The target is a SCAN box domain-containing protein from Takifugu rubripes, represented here by the sequence: WNTNNKCENRNWSYKQEKAFVALSPSEKLSYQCVKAAVLKAYELIPEHYRQRFRTWKKTEKQTHVDVARELISLCNRWCTAVGVKTFQELFDLVVLEQFKNIVPERIATYINEHQIKTAAQAAVLADEFVLTHKSFRDTSQRDYV

The starting design is a 63-residue minibinder with the sequence: MSDDFLFFENAIRIVEEIVEKSSSKEEIMKKAEKLAEALFELLKKNGGEASEELFEEAYELVN

Predicted structure:
Amino acid sequence: WNTNNKCENRNWSYKQEKAFVALSPSEKLSYQCVKAAVLKAYELIPEHYRQRFRTWKKTEKQTHVDVARELISLCNRWCTAVGVKTFQELFDLVVLEQFKNIVPERIATYINEHQIKTAAQAAVLADEFVLTHKSFRDTSQRDYV
Amino acid sequence: MSDDFLFFENAIRIVEEIVEKSSSKEEIMKKAEKLAEALFELLKKNGGEASEELFEEAYELVN
């Protein structure tokens, strides 16, 4: 795999800053490399749908009904790709999305490296990050809360 | 654009279509395994050459 794995943590900027996973000719003949590339594409799909949902722009050829249908479809695809099945899981997804959107990017990246599903869990990780990375706090002026 | 970028762009397109036609995460992940197997076997037959046709063939094998 290459360095673009870290670009996944830029949830709202996925389209603009994603790096494509590239396979060399020899990697295309390795089942493990091909499988990893496919699974990476699946990991990127929830973020792809989220970005399309959040940044959708009405074109002049669309009615407002058309826009509503597209937004419903994108949100449904985002939730299905994440694996949301219940209202509670949807609630957690939305709150976690907003939490990650308002914290410093380095903290959002740390959160994304852990497979957590709620803002409550994310907040614990964020506080741990701040407490255990004093040199980070000292060297980063942007982490003022 | 290189062969490697064609591979990823086609993988995203096909994966998106599978996700659109799936109703659960479990179904998506099962099809992900099938897609990886199909792509690997087709890449072996074609000496590692990726193409749109290769991905369409893999999609049909999964669905």
């Amino acid at each position: 795999w290459n360095t673009n794995n870290k670009c996944e943590n830029r949830n709202w900027s996925y389209k603009q800053e994603k790096a494509f996973v590239a396979l060399s000719p020899s990697e295309k003949l390795s089942y493990q490399c091909v499988k990893a590339a496919v699974l990476k594409a699946y990991e990127l799909i929830p973020e792809h749908y989220r970005q399309r949902f959040r940044t959708w722009k009405k074109t002049e050829k669309q009615t407002h009904v058309d826009v509503a249908r597209e937004l419903i479809s994108l949100c449904n695809r985002w939730c299905t790709a994440v694996g949301v099945k219940t209202f509670q899981e949807l609630f957690d997804l939305v709150v976690l999305e907003q939490f990650k959107n308002i914290v410093p990017e380095r903290i959002a990246t740390y959160i994304n490296e852990h497979q957590i599903k709620t803002a409550a869990q994310a907040a614990v990780l964020a506080d741990e990050f701040v407490l255990t990375h004093k040199s980070f706090r000292d060297t980063s002026q942007r982490d003022y809360v | 654009m290189s062969d490697d970028f064609l591979f990823f762009e086609n993988a995203i397109r096909i994966v998106e279509e599978i996700v659109e036609k799936s109703s659960s995460k479990e179904e998506i992940m099962k099809k992900a395994e099938k897609l990886a197997e199909a792509l690997f076997e087709l890449l072996k037959k074609n000496g590692g050459e990726a193409s749109e046709e290769l991905f369409e063939e893999a999609y049909e094998l999964v669905n």

The site is largely helical. Target residues V34, V38, Y42, L44 and I45 form a nonpolar strip, bordered by a loop running from K18 to L23 and by the basic side chains of K28, K35, R52 and R77. The starting binder lays two helices on this surface, with F7, F8, I12, V15 and V19 projecting from the first, and I28, L35, A36, F40 and L43 from the second. All structures and binding effects described here are computed predictions, and none is an experimental measurement. Every swap is made in the binder, and each trial starts from the running best and is compared with it.

According to the structural model, the first swap, L35->F, greatly increases binding to the target. Leucine and phenylalanine both rest against target V38 from the second helix, so the differences lie nearby. Binder M29, E33 and L39 come to pack against target Y42, K35 and V34, respectively, while binder V15 leaves target A41 and binder A32 leaves target Y42. The larger ring may adjust how the helix sits along the nonpolar strip. The swap is carried forward.

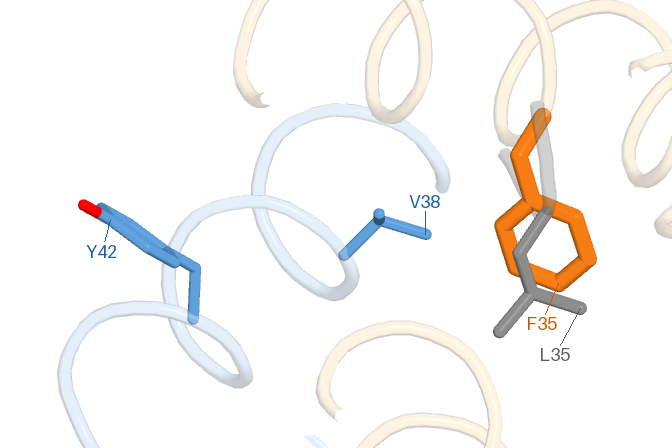
The L35->F swap beside target V38 and Y42, with the old side chain in gray, the new one in orange and target residues in blue. Throughout, dashed lines are the polar contacts of just the one model drawn; the description keeps to bonds found in a majority of the models.

For K25->H, the prediction in short is much worse binding. Near the start of the second helix, lysine only grazes target Y42, whereas histidine lies against it and forms a hydrogen bond. In the first helix, however, binder F7 loses target V21 and binder I12 loses target L44. The local gain appears to come at the expense of nonpolar packing elsewhere.

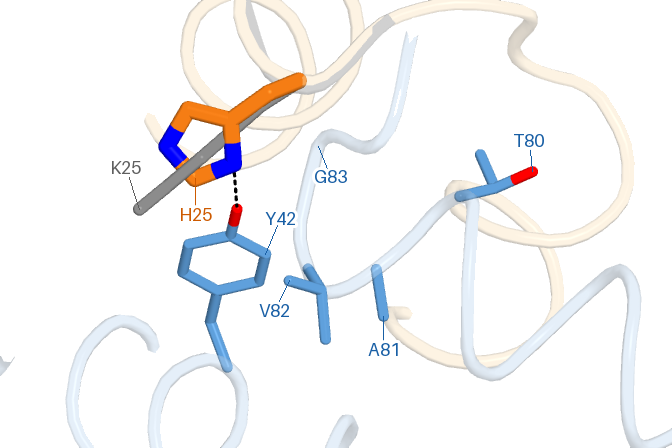
The K25->H swap near target Y42 and T80 to G83.

The interface with V19->A, F35->I and F40->M is predicted to be far worse than that of the running best. Binder V19 had met target Y42, binder F35 had met target V38, and binder F40 had covered target L29, S30, Y31 and V34. The variant cannot be placed reliably on the target. Trimming a valine and removing two rings plausibly leaves too little matching surface, although the three effects cannot be separated.

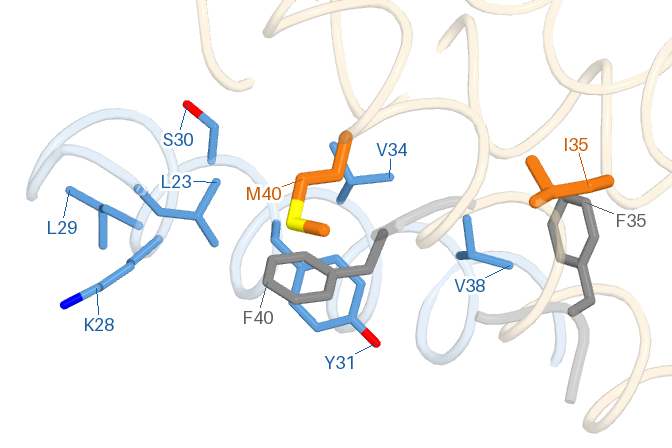
The F40->M and F35->I swaps with target Y31, V34 and V38.

The computed effect of F40->A on this binder is to lower its affinity. Alanine retains contact with target Y31 and V34 but no longer reaches L29 and S30. This suggests that the phenyl ring is useful because it spans both the target helix and the residues leading into it.

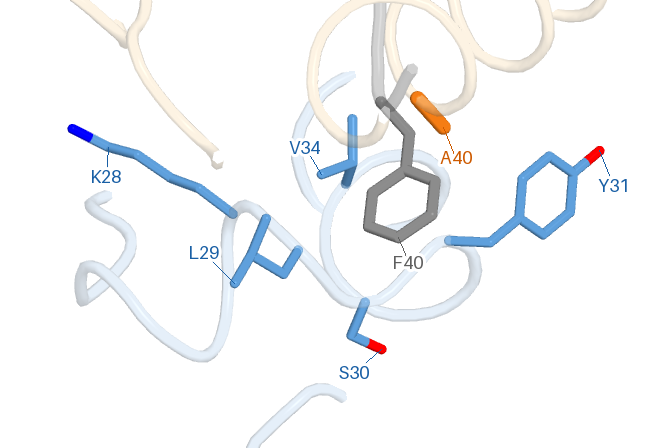
The F40->A swap with target K28 to Y31 and V34.

With D3->E, V15->L and F40->L, predicted binding moves steeply downward. In the running best, binder D3 forms a salt bridge with target K28, binder V15 sits against target Y42 and I45, and binder F40 covers the patch around target Y31. No dependable arrangement emerges for the variant. Each swap preserves charge or nonpolar character, so length and shape probably matter at one or more of these positions.

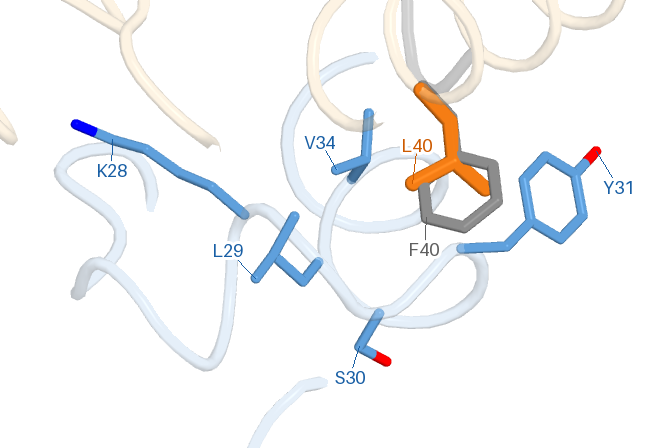
The F40->L swap beside target L29, S30, Y31 and V34.

In the structural model, F40->I sharply decreases binding. The ring's contacts with target L29 to Y31 and V34 give way to an unresolved complex. Because the smaller alanine does less harm, lost bulk cannot be the whole explanation. Isoleucine branches close to the backbone and may fit awkwardly where a flat ring is accommodated.

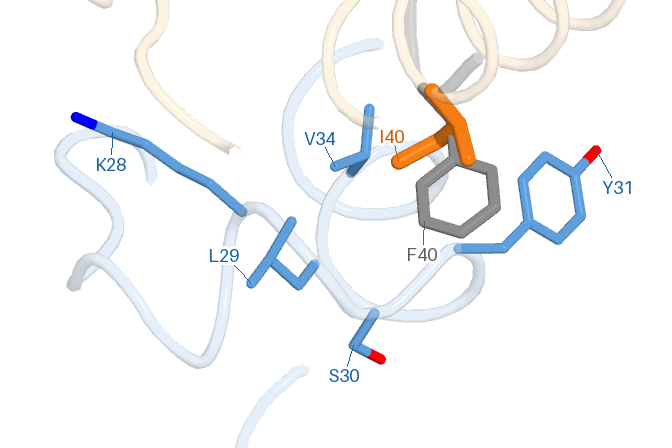
The F40->I swap facing target L29 to Y31 and V34.

Together, V15->I, E16->M and A36->E give a modelled interface much poorer than that of the running best. Binder V15 had touched target Y42 and I45, binder E16 had made a hydrogen bond to target Y49 and a salt bridge to target R77, and binder A36 had nestled against target K35 and V38. The new contacts are uncertain. Methionine cannot form the salt bridge, and glutamate would bring bulk and charge beside target V38, so either could contribute.

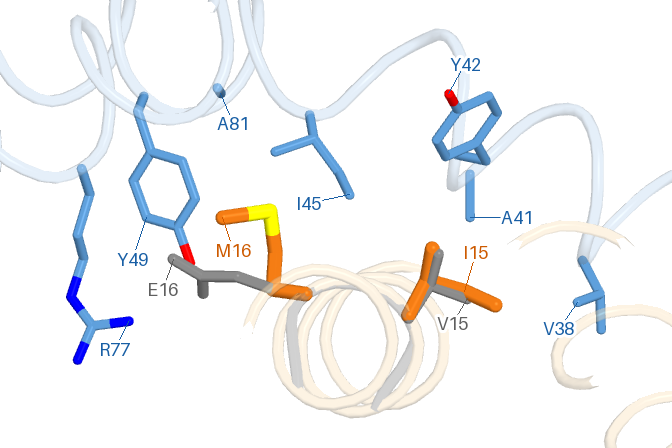
The E16->M and V15->I swaps with target Y42, I45, Y49 and R77.

Applied to this binder, F8->A, A36->G and F40->L greatly lower the expected affinity. Binder F8 had reached target K18 and V21 in the loop, while the other two residues supported the second helix along target L29 to V38. The variant finds no convincing placement. All three side chains shrink, and glycine may also destabilize the helix.

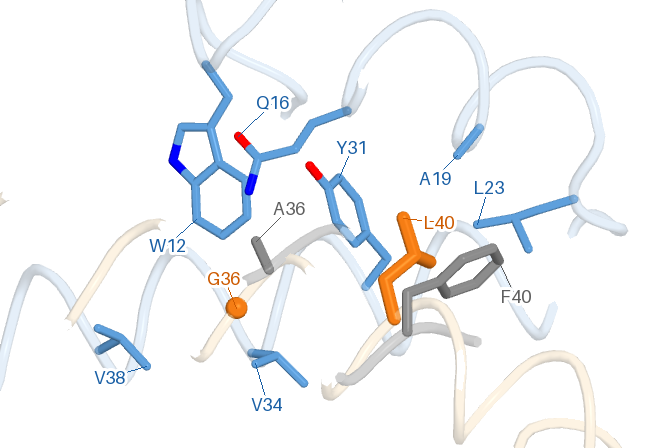
The F40->L and A36->G swaps with target L23, Y31, V34 and V38.

For E16->K, predicted binding shows no clear movement in either direction. The glutamate's links to target Y49 and R77 are replaced by lysine packing against target I45 and H48, with a hydrogen bond to the latter. Binder E20 takes over contact with target Y49 and R77, and the first helix gains some packing and loses some. Such compensation may explain why a charge reversal is tolerated. The running best retains E16.

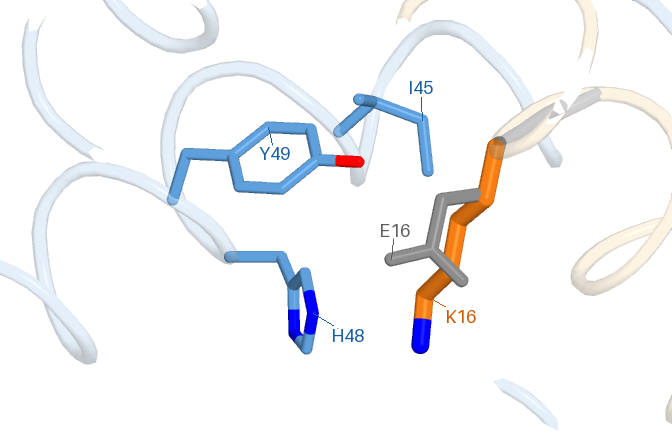
The E16->K swap near target I45, H48 and Y49.

According to the model, D4->G, E33->A and A36->G strongly decrease binding. Binder position 4 loses its contact with target A22, and position 33 loses both packing and a salt bridge with target K35. At position 36, glycine merely brushes target V34 and V38, where alanine had packed against K35 and V38. Both helices give up contacts, and the two glycines may add unwanted flexibility.

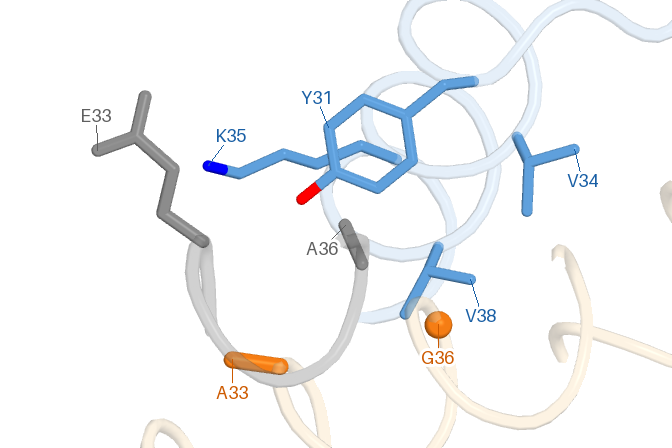
The A36->G and E33->A swaps with target V34, K35 and V38.

In brief, F35->Y is expected to make binding much worse. Tyrosine meets target V38 just as phenylalanine does. Elsewhere, the binder gains contacts with target R77, T80 and K85, while binder F7, F8 and I12 lose target V21, K18 and H48, respectively. The added hydroxyl may shift the binder away from the loop, but the local contact does not explain the size of the loss.

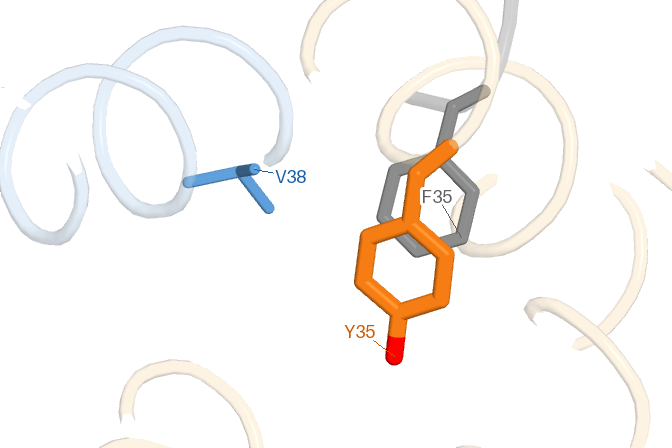
The F35->Y swap beside target V38.

The interface carrying A36->I is predicted to fall far below that of the running best. Alanine fits against target K35 and V38, whereas the isoleucine variant has no well-defined position on the target. The helices probably approach too closely here to admit a larger, branched side chain.

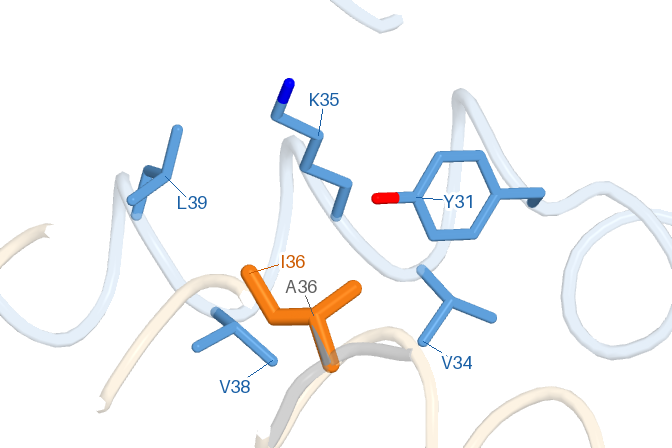
The A36->I swap among target V34, K35, V38 and L39.

The effect of F7->I is a large drop in computed affinity. From the first helix, phenylalanine bridges target V21, L23 and K28, and no trustworthy contacts can be assigned once it is replaced. Isoleucine is also nonpolar, so the reach and flatness of the ring seem to be what this part of the target favors.

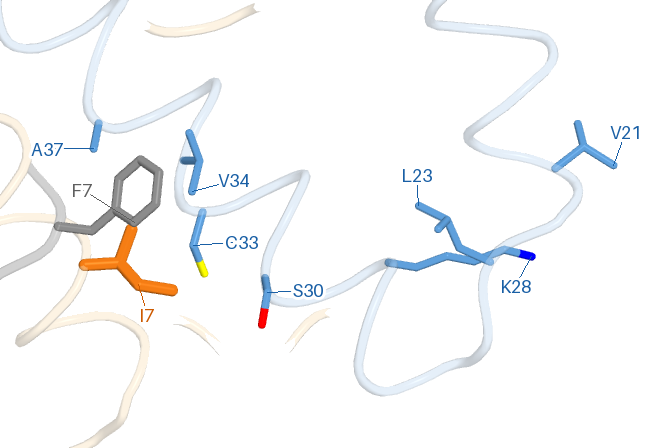
The F7->I swap with target V21, L23 and K28.

With I28->M, L39->I and A50->V, the direction of predicted binding is sharply downward. Binder I28 and L39 had rested on target Y42 and V34, respectively, while A50, in a binder loop, had only skimmed target K28. The resulting complex is too uncertain to interpret. The swaps are all nonpolar, which again points to shape without identifying the position responsible.

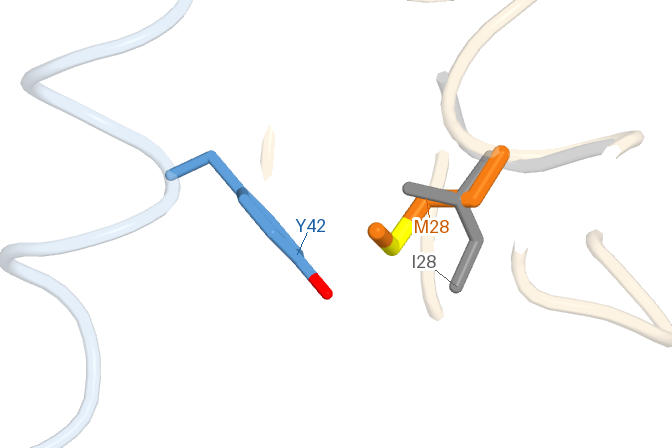
The I28->M swap beside target Y42.

The structural model indicates that F7->V, E16->L and V19->L greatly decrease binding. These first-helix swaps remove the ring lying against target V21 and L23, remove the carboxylate paired with target Y49 and R77, and enlarge the residue facing target Y42. The variant's placement is unreliable. The earlier F7->I result makes loss of the ring a plausible cause, though it is not isolated here.

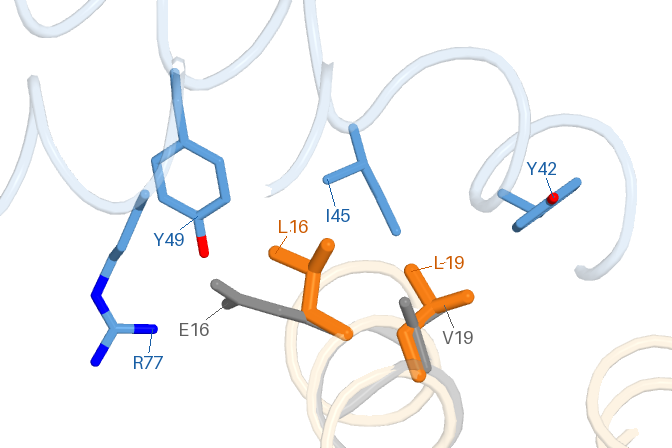
The V19->L and E16->L swaps with target Y42, I45, Y49 and R77.

For F5->E, F8->S and I12->Y, the prediction in short is better binding. Glutamate at binder position 5 keeps the contact with target K18 and offers a complementary charge, although no salt bridge appears. At position 8, phenylalanine had leaned on target K18 and V21, whereas serine tucks against target A19 and F20 and hydrogen bonds to the backbone of F20 and V21. At position 12, tyrosine keeps isoleucine's contacts with target L44, I45 and H48, exchanges A41 for F20, and adds a hydrogen bond to H48.

Further along the helix, binder E16 leaves target Y49 and R77 for a salt bridge with R52, binder E20 hydrogen bonds to target Y49, and binder V19 gains target I45. A small hydroxyl side chain suits the exposed backbone of a loop, and it may leave room for the larger tyrosine one helical turn away. No single swap can be credited, and all three join F35 in the running best.

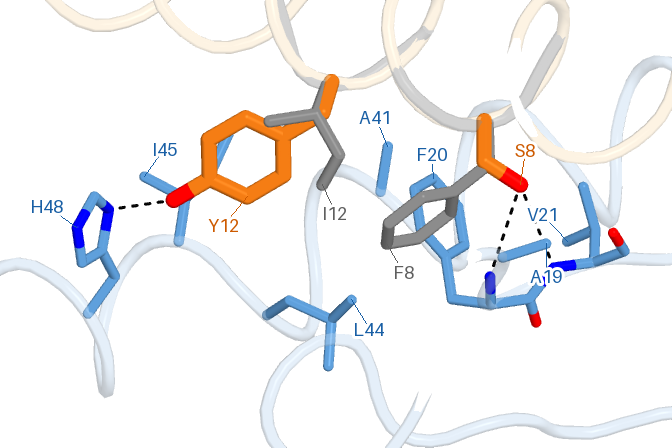
The I12->Y and F8->S swaps with target A19, F20, V21, L44 and H48.

The modelled interface for V15->F, K25->S and G48->W is far worse than that of the running best. Binder V15 had fitted against target Y42 and I45, binder K25 had reached target Y42 and G83, and G48 in the binder loop had lightly touched target K28 and L29. No clear bound arrangement remains. The two large rings may crowd the interface, and replacing a loop glycine may strain the binder itself.

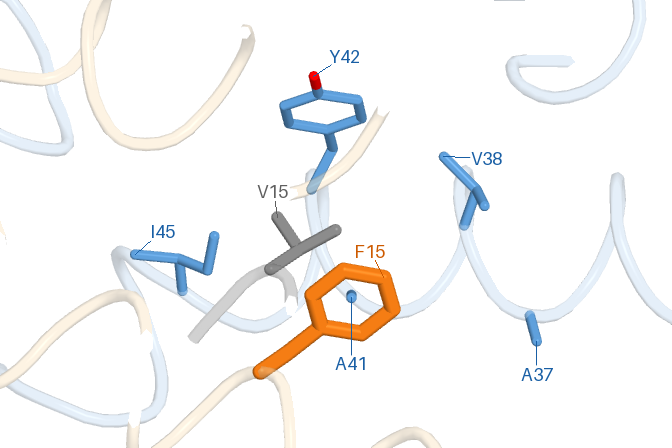
The V15->F swap among target V38, A41, Y42 and I45.

Introducing V19->L, K25->R and E37->R lowers predicted affinity by a wide margin. Leucine keeps target I45 and trades Y42 for Y49, R77 and A81. Arginine at binder position 25 keeps target Y42 and G83 and adds hydrogen bonds to Y42 and the backbone of A81 and V82, while position 37 stays against target Y31. At the other end, binder F7 loses target V21, and binder S8 loses target A19 and its hydrogen bond to target F20. As with K25->H and F35->Y, gains at one end accompany losses at the loop, suggesting an unfavorable shift of the whole binder.

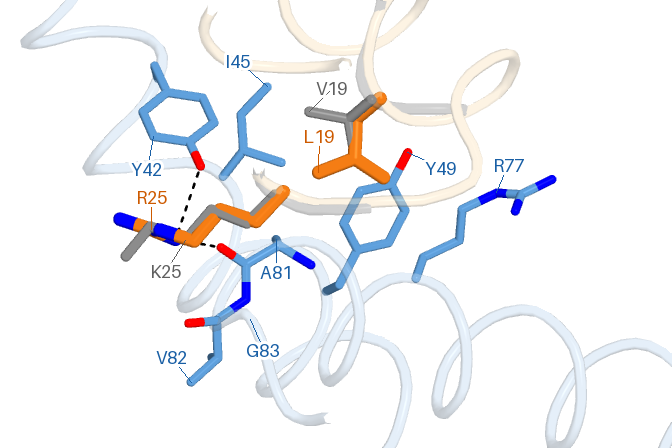
The K25->R and V19->L swaps with target Y42, I45, Y49, A81 and V82.

With S8->V, Y12->T and L43->W, computed binding heads steeply downward. Valine lacks the hydroxyl with which serine can bond to the backbone of target F20 and V21, and threonine is probably too short to span target F20 and H48 as tyrosine does. Tryptophan adds considerable bulk where leucine had met target V34. The variant cannot be positioned with confidence, so these explanations remain inferences.

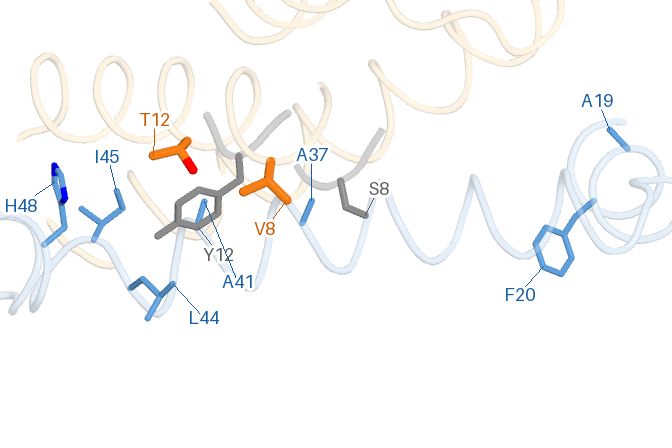
The Y12->T and S8->V swaps with target A19, F20, L44 and H48.

The best design overall combines L35->F with F5->E, F8->S and I12->Y. It is predicted to bind far better than the starting design, and its interface is modelled with confidence.

Its sequence is: MSDDELFSENAYRIVEEIVEKSSSKEEIMKKAEKFAEALFELLKKNGGEASEELFEEAYELVN

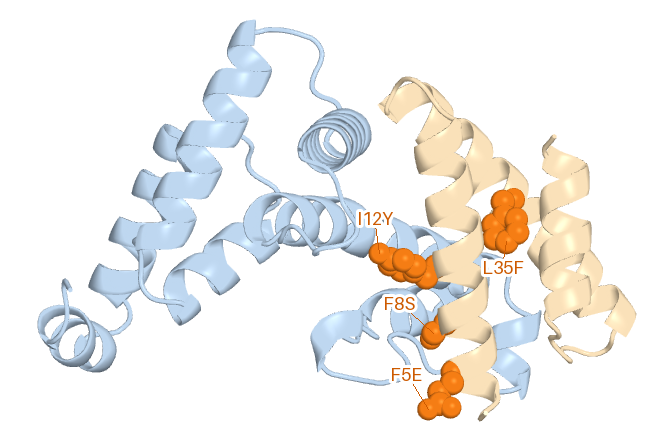
The whole final complex, with the target in pale blue, the binder in pale orange and the side chains that differ from the start as orange spheres.

The predictions favor a binder that covers the target's nonpolar strip while staying close to the K18 to L23 loop. Phenylalanine is preferred at binder position 7 against target V21 and L23, at position 35 against target V38, and at position 40 across target L29 to Y31 and V34. Alanine suits the close approach at position 36. The combination of binder E5, S8 and Y12 is favored, with serine bonding to the target loop backbone and tyrosine reaching target H48. Binder V15, V19 and I28 supply compact packing around target Y42, although their replacements are tested only in combinations. Glutamates at binder positions 16, 20, 26 and 33 pair with target R52, R77, K85 and K35, respectively, though position 16 tolerates lysine in an earlier design.

The same predictions argue against isoleucine at binder positions 7, 36 and 40, tyrosine at 35 and histidine at 25, and more tentatively against glycine within the helices. They also disfavor extra contacts around target Y42 and T80 to K85 when these come at the cost of the first helix's hold on the target loop.